Designing a nanobody against a mycobacterial DUF4333 protein

The target was a DUF4333 domain-containing protein from Mycobacteroides, possibly a single domain of it: MAEIPKSQLESDLKQAIKAKTGTSMRTVECKGPLKGQIGFKQYCVATAETDGSSAGVEVTATSVKGDGIDYDIEFVPAS

The starting nanobody, numbered sequentially along its chain, was: QVQLVESGGGLVQAGGSLRLSCAASGFTIEGKMIHWYRQAPGKEREWVAAILSVFDITHYADSVKGRFTISRDNAKNTVYLQMNSLKPEDTAVYYCNVRNLFLYDDGYDYWGQGTQVTVSA

Modelled complex:
Amino acid sequence: MAEIPKSQLESDLKQAIKAKTGTSMRTVECKGPLKGQIGFKQYCVATAETDGSSAGVEVTATSVKGDGIDYDIEFVPAS
Amino acid sequence: QVQLVESGGGLVQAGGSLRLSCAASGFTIEGKMIHWYRQAPGKEREWVAAILSVFDITHYADSVKGRFTISRDNAKNTVYLQMNSLKPEDTAVYYCNVRNLFLYDDGYDYWGQGTQVTVSA
């Protein structure tokens, strides 16, 4: 079963958030890997470089292509 | 039904100011990245500014930096574009947009109807 390991997911999200939003993350910490099952959800916390503020990140697997997993993200506002 | 409605456009003299509003319904703007684009007649639509409201982080095109300010009011579910020191080359229809952060086939990509800004010399 294909998956993105926890540490790779954290690194990938940091790069993707920077690329898509222009925002540098100090850290991204995920609860686990992203399994290659369409609709699988993983939950992470991203901390912004500039002020140390944090938001949740909900990661959803959207497709599986051989050894690759595509996904989308949503930010979850702090409660 | 997701909807974005722009308002606040008009005719203004060069050096003047306008504030545009983008009222959202069918989703909350918090947690999303909201963009402003503009399109002058006969030209390609160009990106102007964006806000990522969970972090209060804003981004601007070089052509508008220092003159335009994007902001939001989460309670009103509305994004604003404060446009100062307007120039004739800012004349365009201004659109707000929300879409998935990553592109995929079944994602969303919503645009408002646009609001006309005309800057006279």
């Amino acid at each position: 079963m294909a998956e993105i390991p926890k540490s790779q997911l954290e690194s990938d999200l940091k790069q993707a958030i920077k690329a898509k939003t222009g925002t540098s993350m100090r850290t991204v910490e995920c609860k686990g890997p992203l399994k290659g099952q369409i609709g699988f959800k993983q939950y992470c916390v991203a901390t912004a470089e500039t002020d140390g503020s944090s938001a949740g990140v909900e990661v959803t697997a959207t497709s599986v292509k051989g050894d690759g997993i595509d996904y989308d993200i949503e930010f979850v506002p702090a409660s | 039904q997701v909807q974005l409605v722009e308002s606040g456009g008009g005719l203004v003299q060069a050096g003047g100011s306008l504030r545009l509003s983008c009222a959202a319904s069918g989703f909350t703007i918090e947690g999303k990245m909201i963009h402003w684009y503009r399109q002058a007649p006969g030209k390609e639509r160009e990106w102007v500014a964006a806000i990522l409201s969970v972090f209060d982080i804003t981004h601007y095109a070089d052509s508008v930096k220092g003159r335009f300010t994007i902001s939001r009011d989460n309670a009103k579910n509305t994004v604003y574009l404060q446009m100062n020191s307007l120039k004739p080359e800012d004349t365009a229809v201004y659109y707000c947009n929300v879409r998935n952060l990553f592109l995929y086939d079944d994602g969303y990509d919503y645009w408002g109807q646009g609001t006309q800004v005309t800057v006279s010399a």

All structures and binding outcomes here were computed predictions, not measurements.

1. The first variant carried p.Leu103Ala in the binder's CDR3, where leucine made no steady contact with the target. This change was expected to leave affinity about intact. Alanine made no steady contact either, so shortening the side chain apparently cost little. The starting design was kept.

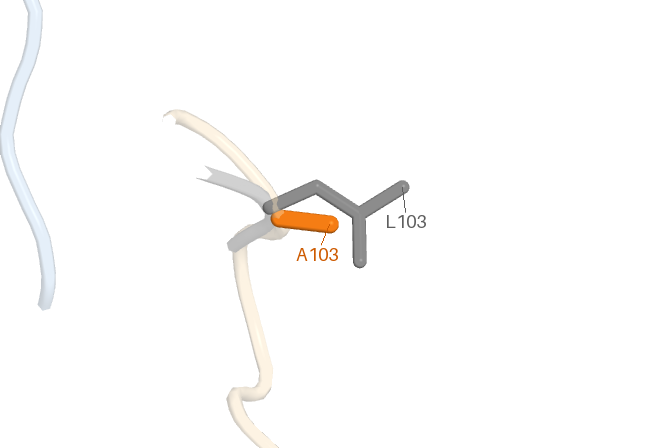
Close-up of p.Leu103Ala, with the old side chain gray and the new one orange; target residues, blue in these views, are too distant to be drawn here. Throughout, dashed lines are the polar contacts of just the one model drawn; only those that persist from model to model count as bonds in the text.

2. The change p.Tyr108Thr replaced another CDR3 residue with no steady target contact. When it was introduced, predicted binding weakened greatly. The variant could not be placed confidently on the target, a result the contacts did not explain, and it was discarded.

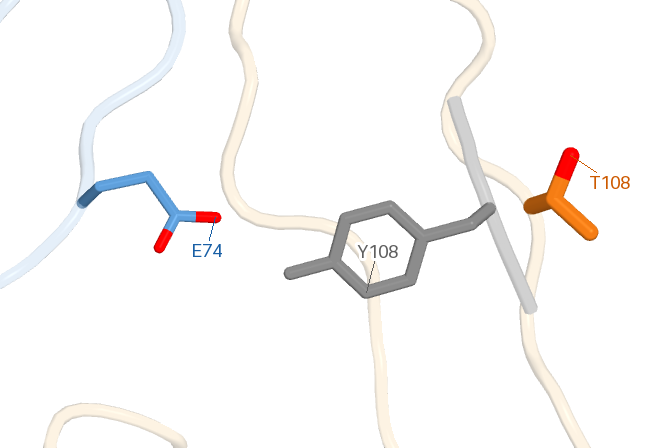
Close-up of p.Tyr108Thr, overlaid on the earlier design's pose, with target Glu74.

3. In CDR2, p.Leu52Ile altered a side chain that rested against target Thr21 and Phe75. Here, predicted binding got worse, and no reliable pose emerged. Isoleucine is as hydrophobic as leucine but branches nearer the backbone, which may have fitted poorly between these residues. Leucine stayed.

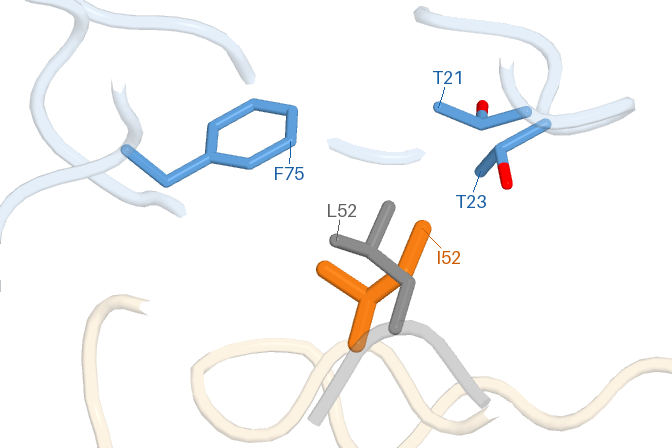
Close-up of p.Leu52Ile with target Thr21, Thr23 and Phe75.

4. This variant combined p.Glu30Arg in CDR1, p.Val54Ile in CDR2 and p.Leu103Ala. Binder Glu30 had touched target Pro77, Val54 had touched target Ala55 and Phe75, and Leu103 had no steady partner. The combination was expected to leave affinity essentially unchanged. Arg30 still met Pro77, the longer Ile54 also reached target Val76, and Ala103 grazed target Lys20. These additions seemed too minor to matter, and none was adopted.

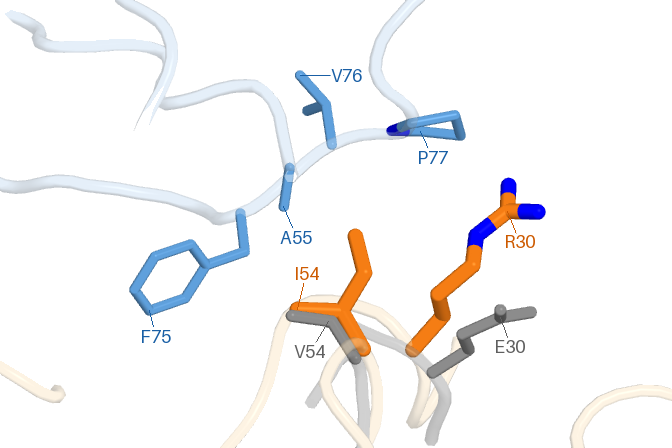
Close-up of p.Val54Ile and p.Glu30Arg with target Ala55, Phe75, Val76 and Pro77.

5. Next came p.Ser53Val, p.Val54Ile and p.Phe102Ser. Binder Ser53 had no steady contact, Val54 lay against target Ala55 and Phe75, and Phe102 in CDR3 spanned target Ala16, Lys20, Tyr71, Asp72 and Ile73. With these changes, predicted binding improved greatly, and the variant became the best design so far. Val53 found no steady partner, Ile54 added target Val76 and Pro77, and Ser102 made a backbone hydrogen bond to Lys20. Binder Leu103 now reached Ala16, while Glu30 largely lost Pro77. Removing the bulky ring may have let CDR3 settle differently, although no single change could be credited.

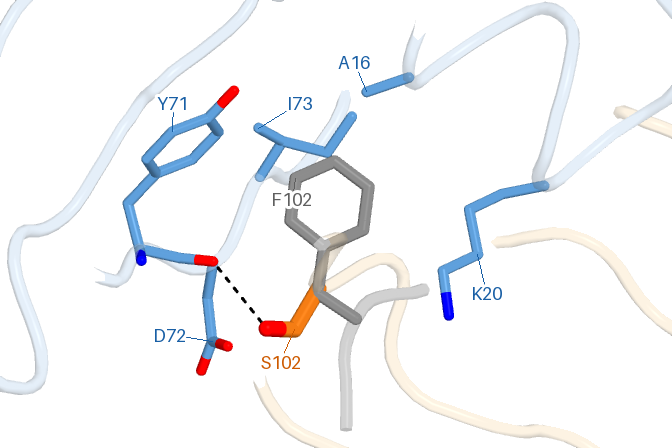
Close-up of p.Phe102Ser with target Ala16, Lys20, Tyr71, Asp72 and Ile73.

6. The changes p.Glu30Trp, p.Lys32Tyr and p.His59Thr were made together. In CDR1, Glu30 and Lys32 only brushed target Pro77 and Glu74, respectively. In CDR2, His59 lay against target Gly22 and hydrogen-bonded to Thr23 and the Thr21 backbone. For this set, predicted binding got much worse, and the pose became uncertain. The shorter threonine may have failed to reach histidine's partners, but the new aromatic residues could also have contributed. All were dropped.

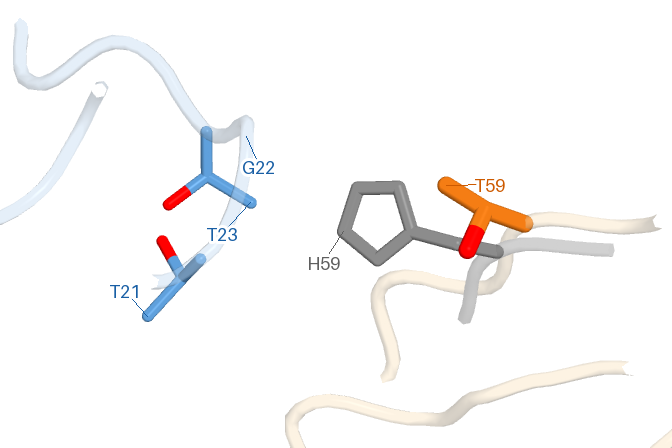
Close-up of p.His59Thr with target Thr21, Gly22 and Thr23.

7. This variant carried p.Phe55Leu, p.Ile57Thr and p.Leu103Met. In CDR2, Phe55 covered target Met25, Ala46, Ala48, Ser53, Ser54, Ala55 and Phe75, while Ile57 touched target Thr23. Binder Leu103 touched target Ala16. The changes were expected to lower affinity sharply and were not kept. Thr57 retained its partner and Met103 added target Lys20 and Tyr71, but Leu55 held only Ser53, Ser54 and Ala55. The likeliest cause was that leucine could not fill the broad, largely nonpolar patch under the ring.

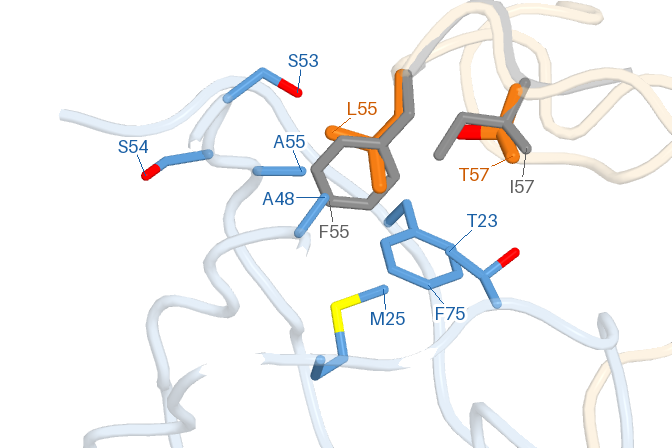
Close-up of p.Phe55Leu and p.Ile57Thr with target Thr23, Met25, Ala48, Ser53, Ser54, Ala55 and Phe75.

8. The change p.Leu103Ala was tried again, now that the leucine rested on target Ala16. When it was introduced, predicted binding improved, giving a new best design so far. Ala103 lay against target Tyr71, paired with its backbone and made a backbone hydrogen bond to target Asp70. Binder Tyr104 and Asp105 gained backbone hydrogen bonds to target Asp70 and Lys20, respectively, although Leu52 lost target Thr21. The small side chain probably let the loop lie along the target's strand. The same change had been neutral in variant 1, so its value depended on the surrounding sequence, plausibly on Ser102.

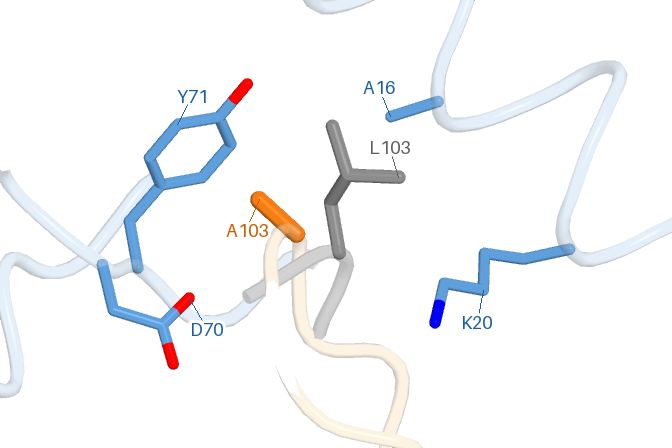
Close-up of p.Leu103Ala with target Ala16, Lys20, Asp70 and Tyr71.

9. In CDR3, p.Leu101Tyr was paired with p.Ala103Lys. Leu101 had touched target Thr21 and bonded backbone to backbone with Ile73, while Ala103 held target Asp70 and Tyr71. With this pair, predicted binding got far worse. Both positions kept their contacts, Tyr101 added target Lys20, Ile73 and Phe75 to its packing, and Lys103 formed a salt bridge with target Asp12. Binder Leu52 regained Thr21, but Asp105 lost its bond to Lys20. The larger side chains may have strained the loop, though the contacts did not account for so large a loss. Neither change was kept.

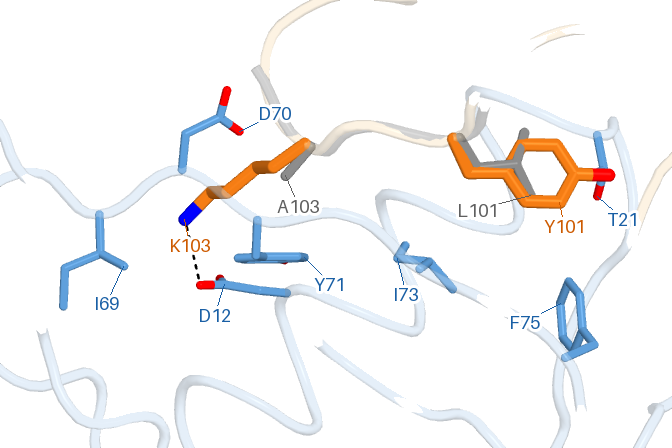
Close-up of p.Leu101Tyr and p.Ala103Lys with target Asp12, Thr21, Ile69, Asp70, Tyr71, Ile73 and Phe75.

10. The next variant combined p.Glu30Arg, p.Asp105Ser and p.Asp109Gln. Binder Glu30 skimmed target Pro77, and Asp109 in CDR3 had no steady contact. Binder Asp105 made a backbone hydrogen bond to target Lys20 but sat near the like-charged target Asp70. These changes were expected to raise affinity, and the variant became the best design so far. Arg30 settled against Pro77, Gln109 had no steady partner, and Ser105 kept the Lys20 bond while hydrogen-bonding to Asp70 through both backbone and side chain. Trading repulsion for hydrogen bonds was a plausible explanation, though it was not tested alone.

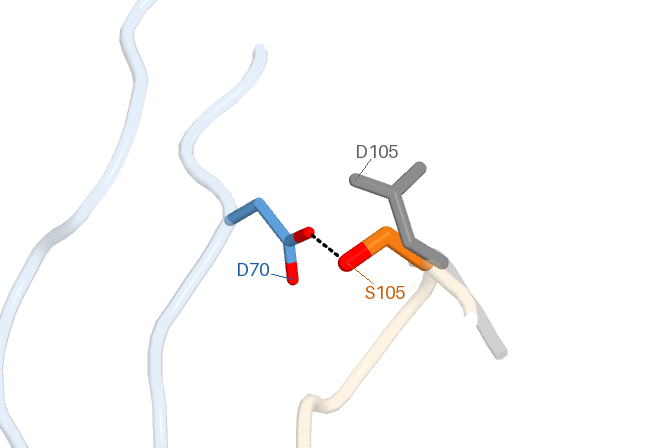
Close-up of p.Asp105Ser with target Asp70.

11. The single change p.Leu101Phe replaced the leucine that touched target Thr21 and paired with the Ile73 backbone. When it was introduced, predicted binding weakened. Phenylalanine preserved both interactions and added packing against target Ile73 and Phe75. As with tyrosine in variant 9, extra contact brought no benefit, suggesting that a ring fitted this site less comfortably. Leucine was retained.

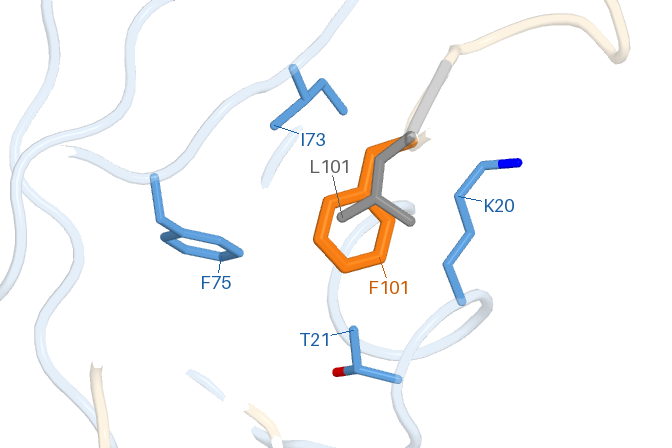
Close-up of p.Leu101Phe with target Lys20, Thr21, Ile73 and Phe75.

12. This variant carried p.Leu52Ala, p.Ile57Met and p.Leu101Pro. Binder Leu52 now touched target Thr21, Thr23 and Phe75, Ile57 touched Thr23, and Leu101 held Thr21 and the target's Ile73 backbone. Here, predicted binding got much worse, with no dependable pose, and the variant was discarded. Alanine would remove hydrophobic packing, while proline restricts the backbone and cannot donate a hydrogen bond. Either could have contributed, as could the methionine.

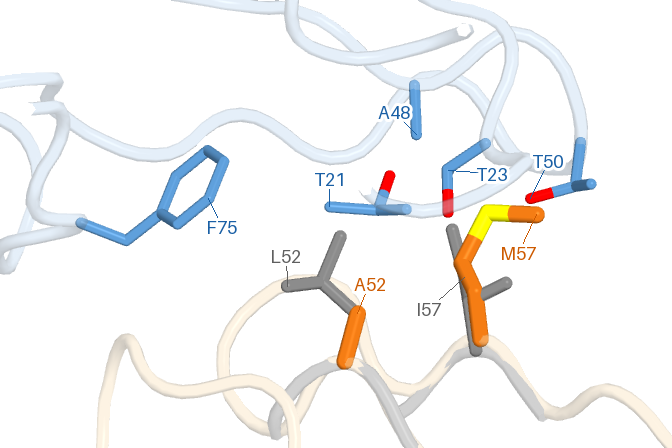
Close-up of p.Ile57Met and p.Leu52Ala, overlaid on the earlier design's pose, with target Thr21, Thr23, Ala48, Thr50 and Phe75.

13. The changes p.Phe55Lys and p.Tyr104Lys replaced two aromatic binder residues. Phe55 covered the target patch around Met25, Ala55 and Phe75, while Tyr104 lay against target Asp70 and bonded to it through the backbone. The pair was expected to lower affinity greatly and was dropped. The variant could not be positioned with confidence. A charge on the nonpolar patch was probably costly, although the change at 104 could have shared the blame.

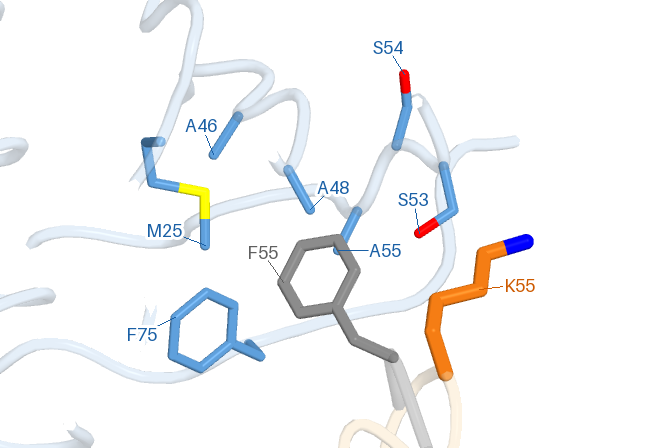
Close-up of p.Phe55Lys with target Met25, Ala46, Ala48, Ser53, Ser54, Ala55 and Phe75.

14. In CDR3, p.Asn100Arg replaced a residue that hydrogen-bonded to target Asp72. When it was introduced, predicted binding stayed about the same. Arginine lay against Asp72 and formed a salt bridge with it, apparently exchanging one polar interaction for another of similar worth. Asparagine remained.

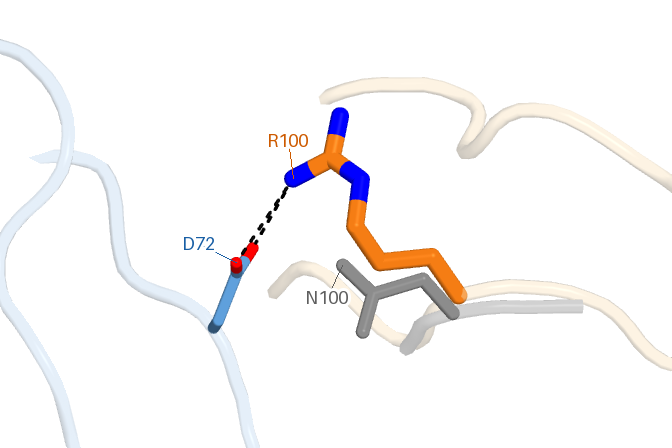
Close-up of p.Asn100Arg with target Asp72.

15. The change p.Lys32Tyr was combined with p.Tyr108Glu. Binder Lys32 made only glancing contact with target Glu74, and Tyr108 had no steady partner. With this pair, predicted binding got better, giving a new best design so far. Tyr32 rested against Glu74, Glu108 made no steady contact, and binder His59 lost its packing against target Gly22. The ring may have offered a firmer surface than flexible lysine, which would place the trouble in variant 6 with its other changes. The contacts did not explain why glutamate was tolerated at 108 when threonine had fared badly.

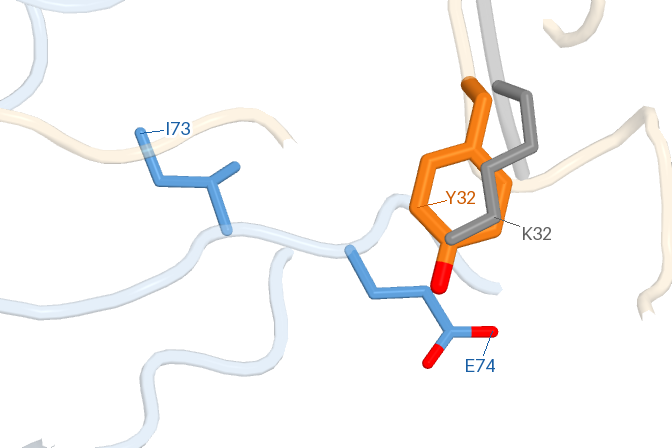
Close-up of p.Lys32Tyr with target Ile73 and Glu74.

16. This variant combined p.Leu52Ile, p.Phe55Asp and p.Leu101Phe. Binder Leu52 touched target Thr21, Thr23 and Phe75, Phe55 covered the target's nonpolar patch, and Leu101 held target Thr21 and the Ile73 backbone. The changes were expected to lower affinity sharply and were not kept. No trustworthy pose was found. Ile52 and Phe101 had each been unfavorable alone, and aspartate probably compounded this by placing a charge on the patch.

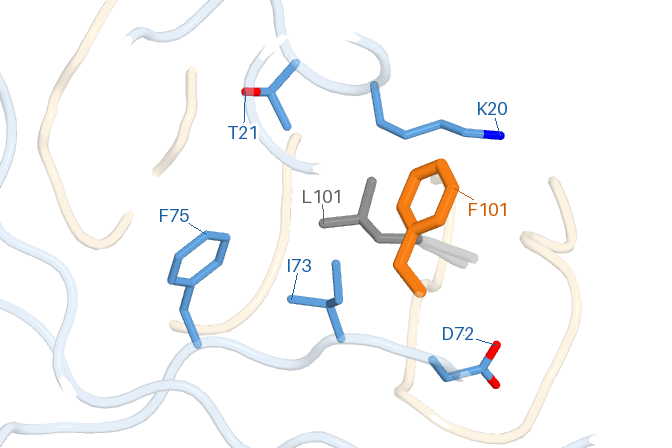
Close-up of p.Leu101Phe, overlaid on the earlier design's pose, with target Lys20, Thr21, Asp72, Ile73 and Phe75.

The best design overall was variant 15, which had a confidently modelled interface and was predicted to bind far better than the starting nanobody. It carried p.Glu30Arg, p.Lys32Tyr, p.Ser53Val, p.Val54Ile, p.Phe102Ser, p.Leu103Ala, p.Asp105Ser, p.Tyr108Glu and p.Asp109Gln.

Its sequence was: QVQLVESGGGLVQAGGSLRLSCAASGFTIRGYMIHWYRQAPGKEREWVAAILVIFDITHYADSVKGRFTISRDNAKNTVYLQMNSLKPEDTAVYYCNVRNLSAYSDGEQYWGQGTQVTVSA

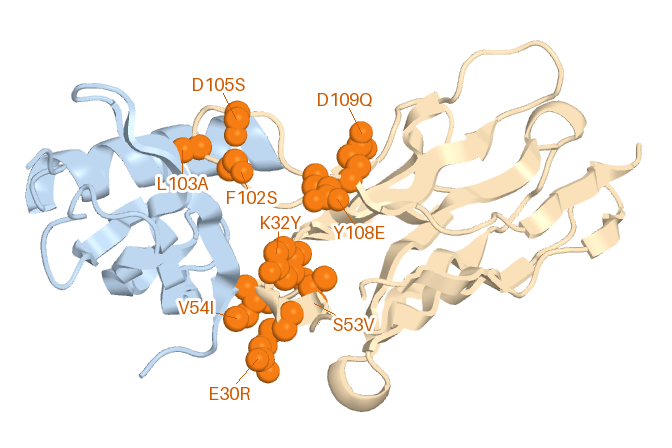
The final complex, with the target pale blue, the binder pale orange and the side chains that differ from the start shown as orange spheres.

For this target, the predictions favored a hydrophobic CDR2: Phe55 over the patch around target Met25, Ala55 and Phe75, Leu52 against target Thr21, Thr23 and Phe75, and aliphatic residues at binder positions 54 and 57. In CDR3, they favored backbone hydrogen bonding to the target strand from Asp70 to Ile73 and to the helix residue Lys20. This went with leucine at 101, small uncharged residues at 102, 103 and 105, and Tyr104 against Asp70. Either asparagine or arginine at 100 suited target Asp72. In CDR1, the best design set Arg30 against target Pro77 and Tyr32 against target Glu74.

The predictions argued against isoleucine at binder position 52, a ring at 101 and threonine at 108. Less directly, because these were examined only in combinations, they disfavored smaller or charged residues at 55, bulky ones at 102 and 103, and an acidic residue at 105 beside target Asp70.